Ranking antibody variants against the molybdopterin synthase sulfur carrier subunit

The surface in question on this gammaproteobacterial sulfur carrier subunit is a largely hydrophobic patch of beta strands, with a charged helix beside it and a C-terminal tail ending in two glycines. The binder was an antibody Fv, with heavy (HC) and light (LC) chains each numbered sequentially. All structures and effects on binding here are a prediction model's estimates, and none was measured.

Target sequence: MITVLFFAQTRELVGTDQVQVESRFTTVDALREHLAAQEGKWSLALEAGKLLAAVNQAIVPLDTKLNDGDEVAFFPPVTGG

Starting Fv, the first incumbent: VH: QVQLQESGPGLVKPSETLSLTCTVSGFSIRFNYWQWVRQAPGKGLEWLGVILVPSEPHYNTPFTSRLTISVDTSKNQFSLKLSSVTAADTAVYYCARTTYDGIAHWGQGTLVTVSS VL: EIVLTQSPDFQSVTPKEKVTITCRASQSVGSYLHWYQQKPDQSPKLLIKHASTLESGIPSRFSGSGSGTDFTLTINSLEAEDAATYYCQQAYDLPVTFGQGTKLEIK

Predicted starting complex, target first:
């Protein structure tokens, strides 16, 4: 299982602060795409060009590989440019 | 509901270090952008710097040699230290959360006076 | 550093009138421009985000428009409680910068 945490405006858009998912995604970006396919504002909240990610409290690129038991956080950048 | 509260001494002597703490409640401090903004009496808003927990801070250029922003995750707090203060550092100091979406959450502000 | 210049610096206005405040950026900020209201002895309050999106709980008489370098805050039918100082703020690039402020007073 992977724990996914949402912070700041990302949390506000998706309406929850965490979800649990099965460990079947090879990268953070694959996980992001899976979650972004949901209804409502999920695709807006998790748009790749407007999103930062962390794995086990270390900020990482979206192509970072995932392992079972990882904690993944998604949050927006501080500026738009 | 997110609440931020500044705390620290209201009076600091010239050449000493101004030290403030912001206590965050109702919200995790992790993976958020926390900033300090100040306002001299009768003047506009001046951005001091920001920290992404758990990353490094980014300071406004005039303050890079004097300003330290730090975090205590266990207390859900972040702090400001401004060294070598002068009367020009007299201001109301606000802590706030921010992103590219704006600053919706501000502390109440605390006046710090730099005087002999 | 992106400089924001507001106009006017000060305006004395009659209740029920329409008020327009402008903010000009020294370079494009896209739509990453926000508006704040600050009353005496209070912290700033977010009114408008992303140039035109009204923040939750803000009266509909407030509106914002613009993109790039030229932005406008409009108060349609001014009320007495709108007497305050108004700031624009860009979130396009670091350092974060604010306009110099526009003070509104009621006649």

1. With HC tyrosine 33 to leucine, predicted affinity decreased relative to the incumbent. Neither design had a reliable pose, so no particular contact explained why this CDR-H1 position preferred the aromatic ring. The tyrosine stayed.

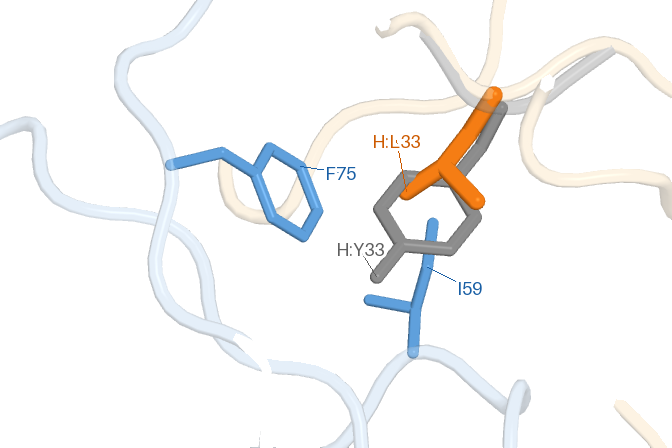
HC tyrosine 33 (gray) to leucine (orange) with target Ile59 and Phe75 (blue), the old binder overlaid on the new pose. Throughout, dashed lines are the polar contacts of just the one model drawn; the text counts only contacts that most of the models share.

2. If HC aspartate 101 to arginine went ahead, the incumbent was expected to remain the better binder. The mutation reversed a charge in CDR-H3, but with the docking uncertain both before and after, the loss could not be tied to any target residue.

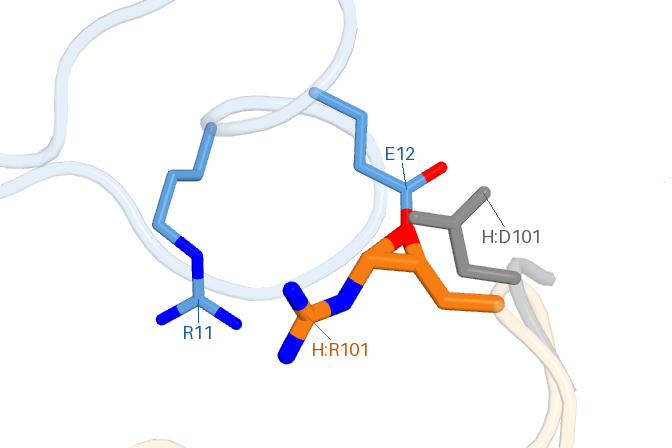
HC aspartate 101 to arginine with target Arg11 and Glu12, the old binder overlaid on the new pose.

3. The complex bearing HC arginine 30 to leucine was predicted to be about as tight as the incumbent's. Trading a positive charge for a hydrophobic group in CDR-H1 left the binding mode unresolved, and the starting design was kept.

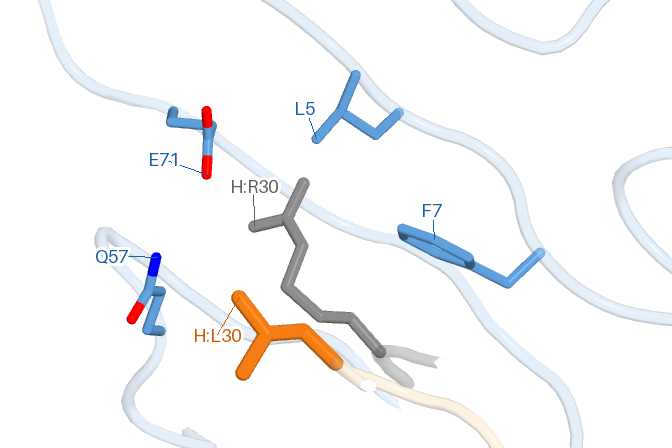
HC arginine 30 to leucine with target Leu5, Phe7, Gln57 and Glu71.

4. Against the incumbent, HC asparagine 32 to glutamate, serine 55 to alanine and tyrosine 100 to valine were together predicted to give a better binder. A well-defined pose emerged. HC Glu32 lay against target Phe7 and Ala8, hydrogen-bonded to the Ala8 backbone and formed a salt bridge with target Arg11. HC Ala55 in CDR-H2 grazed target Ile59, while HC Val100 in CDR-H3 packed against target Val78 and Thr79. Compact nonpolar side chains plausibly suited those two spots, though no mutation could be credited alone. All three were carried forward.

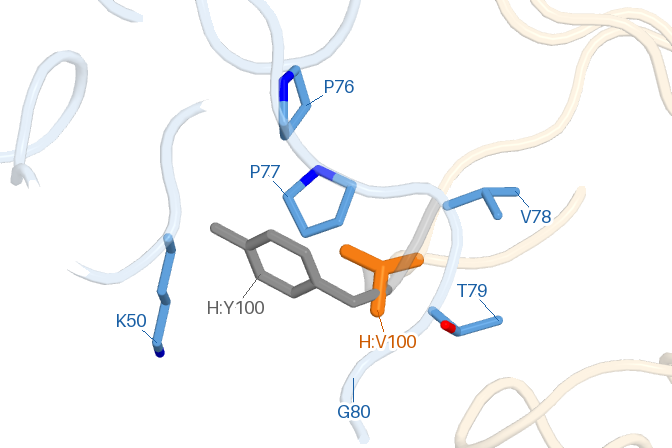
HC tyrosine 100 to valine with target Lys50 and Pro76 through Gly80.

5. With HC arginine 30 to isoleucine, HC phenylalanine 31 to valine and LC aspartate 93 to leucine, computed affinity fell below the incumbent's. HC Phe31 had covered target Phe7, Ala54, Gln57, Ala73 and Phe75, whereas HC Arg30 only skimmed the edge of that patch and LC Asp93 brushed target Thr79. The variant had no dependable pose and was dropped. Removing a broad ring from a hydrophobic surface was a likely cause, but this step did not isolate it.

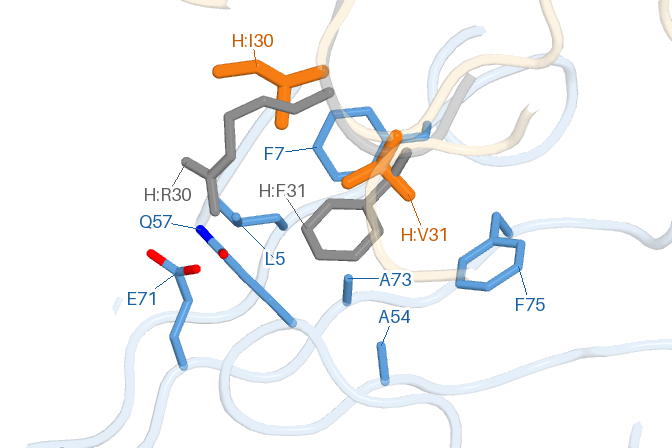
HC phenylalanine 31 to valine and arginine 30 to isoleucine with target Phe7, Gln57, Glu71 and Phe75.

6. Taking LC tyrosine 92 to phenylalanine was expected to roughly match the incumbent. Both rings in CDR-L3 rested on target Gly80 and Gly81, and both residues made a backbone-to-backbone hydrogen bond with Gly81, so the hydroxyl seemed dispensable. An added backbone hydrogen bond to target Thr79 brought no clear benefit, and the tyrosine was retained.

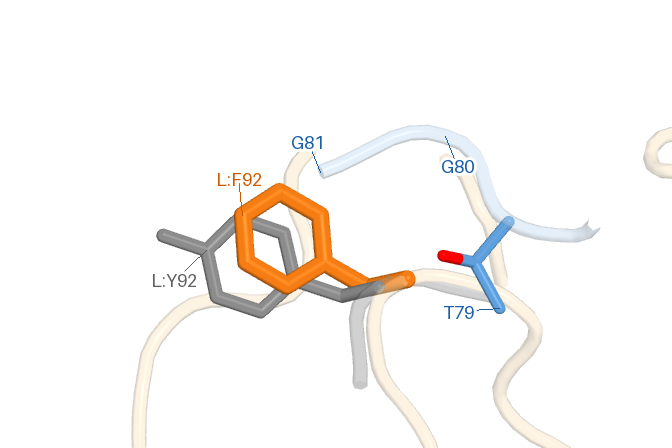
LC tyrosine 92 to phenylalanine with target Thr79, Gly80 and Gly81.

7. The modelled complex with HC arginine 30 to phenylalanine was about as tight as the incumbent's. Glancing contacts with target Leu5, Phe7, Gln57 and Glu71 gave way to firmer packing against Gln57 alone. That looked like an even trade at the rim of the interface, and the arginine stayed.

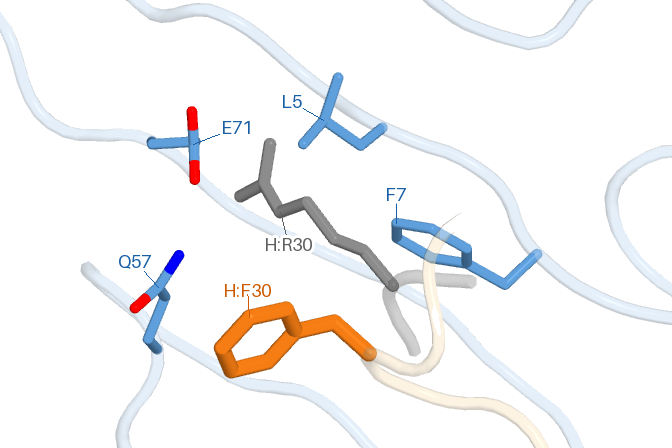
HC arginine 30 to phenylalanine with target Leu5, Phe7, Gln57 and Glu71.

8. Against the incumbent, LC tyrosine 32 to leucine was predicted to leave binding essentially unchanged. Leucine in CDR-L1 sat against target Gly80 as tyrosine had, although LC Tyr92 lost its own packing there. Glycine exposes bare backbone, which either an aromatic or an aliphatic group could apparently cover. The mutation was not kept.

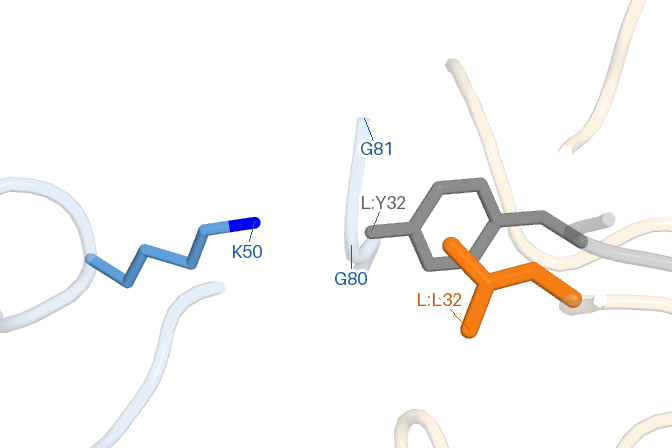
LC tyrosine 32 to leucine with target Lys50, Gly80 and Gly81.

9. With HC threonine 98 to serine, predicted affinity increased relative to the incumbent. Either residue at this CDR-H3 position made only faint contact with target Val78. The gains came elsewhere, as HC Val50 now packed against target Val78 and HC Pro54 against target Phe75. Removing a methyl group may have let the neighbouring CDR-H2 settle closer to the target. This variant became the incumbent.

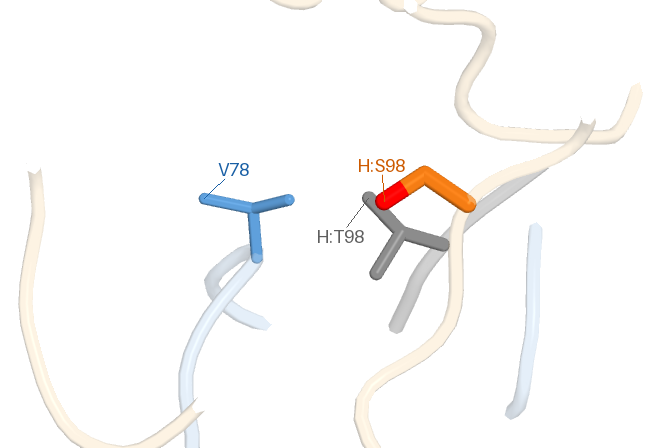
HC threonine 98 to serine with target Val78.

10. If HC arginine 30 to tryptophan, leucine 52 to isoleucine and arginine 97 to aspartate went ahead, the incumbent was expected to stay the better binder. By then HC Arg30 formed a salt bridge with target Glu71, HC Leu52 lay on target Phe7 and Phe75, and HC Arg97 sat near the like-charged target Arg11. Aspartate might have eased that repulsion, yet the variant could not be placed reliably. The lost salt bridge, a beta-branched residue against the rings or the charge reversal itself could each have contributed.

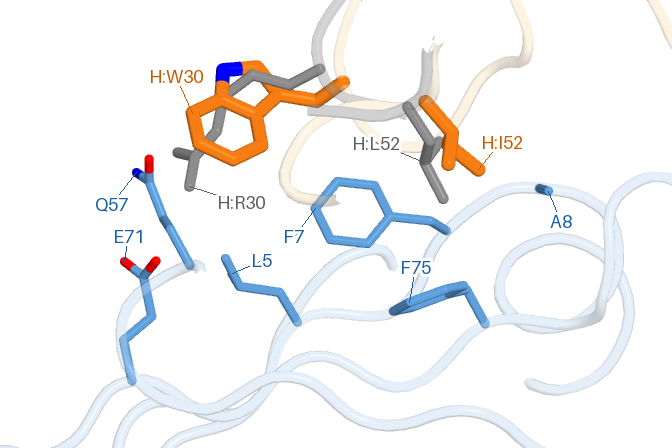
HC arginine 30 to tryptophan and leucine 52 to isoleucine with target Phe7, Glu71 and Phe75, the variant overlaid on the earlier pose.

11. The complex bearing HC arginine 30 to glycine was predicted to be looser than the incumbent's. The side chain that paired with target Glu71 was gone, and the pose became uncertain. Since leucine and phenylalanine had been tolerated in earlier backgrounds, lost bulk or a more flexible CDR-H1 may have mattered as much as lost charge. The arginine was kept.

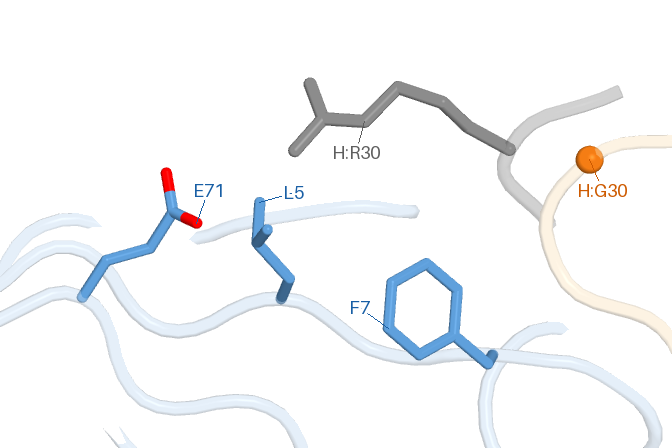
HC arginine 30 to glycine with target Leu5, Phe7 and Glu71.

12. Against the incumbent, HC glutamate 56 to glycine was predicted to make a far better binder. Neither residue held a persistent contact with the target, so direct contacts did not explain the gain. Glycine may have allowed CDR-H2 a more suitable backbone turn, or removing the negative charge may have helped. The mutation was carried forward.

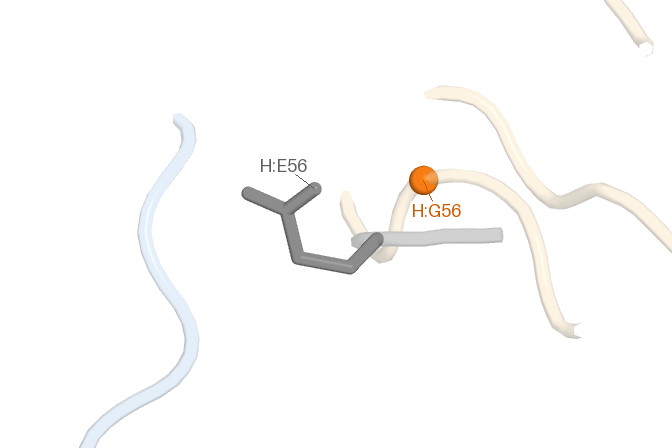
HC glutamate 56 to glycine, with no target residue near enough to draw.

13. With LC alanine 91 to threonine, computed affinity about matched the incumbent's. Both residues hydrogen-bonded through their backbone to that of target Gly80. Such a bond needs no particular side chain, which probably accounted for the tolerance. The alanine stayed.

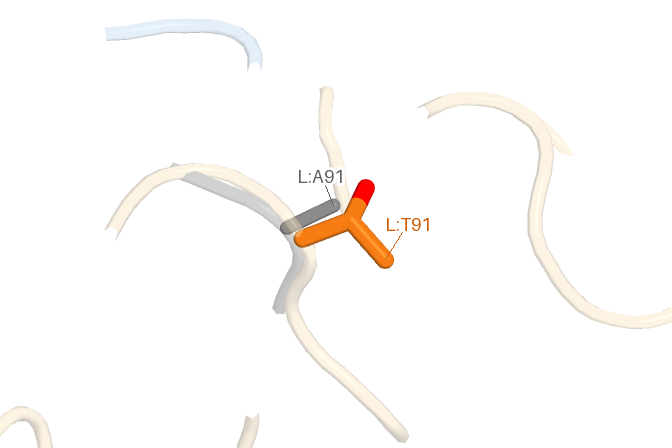
LC alanine 91 to threonine, with no target residue near enough to draw.

14. Combining HC tyrosine 33 to leucine, HC valine 100 to tyrosine and LC tyrosine 92 to leucine was expected to leave the incumbent the better binder by a wide margin. All three positions had held the target's tail. HC Tyr33 had packed against target Ala8, Pro77 and Val78 and hydrogen-bonded to the Pro76 backbone, which a leucine side chain cannot do. HC Val100 had fitted against target Val78 and Thr79, where tyrosine may have been too bulky, and LC Tyr92 had both covered and hydrogen-bonded to target Gly81. No trustworthy pose remained. The result agreed with steps 1 and 4, although the blame could not be apportioned.

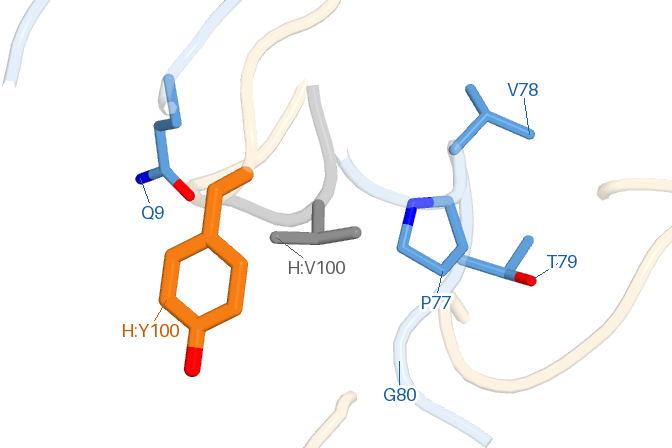
HC valine 100 to tyrosine with target Gln9 and Pro77 through Gly80, the variant overlaid on the earlier pose.

15. The modelled complex with LC tyrosine 32 to aspartate was looser than the incumbent's. Packing against target Gly80 dwindled to a light touch on Gly80 and Gly81, and a new backbone hydrogen bond from LC Tyr92 to target Thr79 did not compensate. Since leucine had been tolerated, the position probably needed nonpolar bulk that a short, charged side chain could not supply. The tyrosine stayed.

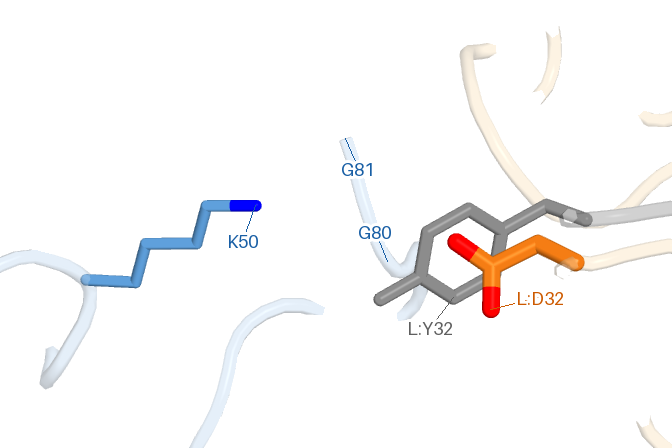
LC tyrosine 32 to aspartate with target Lys50, Gly80 and Gly81.

The best design overall was the incumbent from step 12, which had a confidently modelled interface and was predicted to bind far better than the start. It carried HC Glu32, Ala55, Gly56, Ser98 and Val100, with the LC unchanged.

Final sequence: VH: QVQLQESGPGLVKPSETLSLTCTVSGFSIRFEYWQWVRQAPGKGLEWLGVILVPAGPHYNTPFTSRLTISVDTSKNQFSLKLSSVTAADTAVYYCARSTVDGIAHWGQGTLVTVSS VL: EIVLTQSPDFQSVTPKEKVTITCRASQSVGSYLHWYQQKPDQSPKLLIKHASTLESGIPSRFSGSGSGTDFTLTINSLEAEDAATYYCQQAYDLPVTFGQGTKLEIK

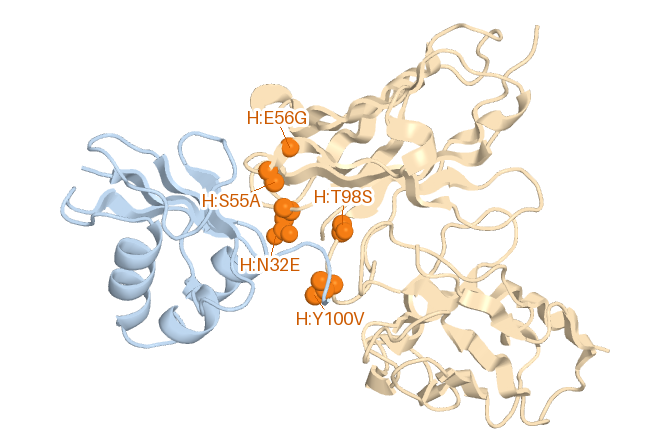
The whole final complex, with the target pale blue, the binder pale orange and side chains that differ from the start as orange spheres.

For this target, the predictions favored hydrophobic cover over the strands. In the final model, HC Leu52 and Pro54 lay on target Phe7 and Phe75, and the small HC Ala55 met target Ile59 and Phe75. The aromatic HC Phe31 had shifted to contact target Phe7, Arg11 and Asp17, with a backbone hydrogen bond to Ala8. Charge pairing at the helix was less settled: HC Arg97 ended up in a salt bridge with target Glu12, while HC Glu32 sat near that same negative charge and no longer paired with target Arg11.

Along the tail, the predictions favored a hydrogen-bonding aromatic at HC 33, compact aliphatic residues at HC 100 and LC 94, nonpolar bulk at LC 32, and backbone hydrogen bonds from LC 91 and an aromatic LC 92 to the target's terminal glycines. Small residues at HC 56 and 98 helped despite little or no direct contact. The single mutations to avoid were glycine at HC 30, leucine at HC 33, arginine at HC 101 and aspartate at LC 32. Shrinking HC Phe31, altering HC Leu52 or Arg97, and enlarging HC Val100 also looked risky, though each was tested only alongside other mutations.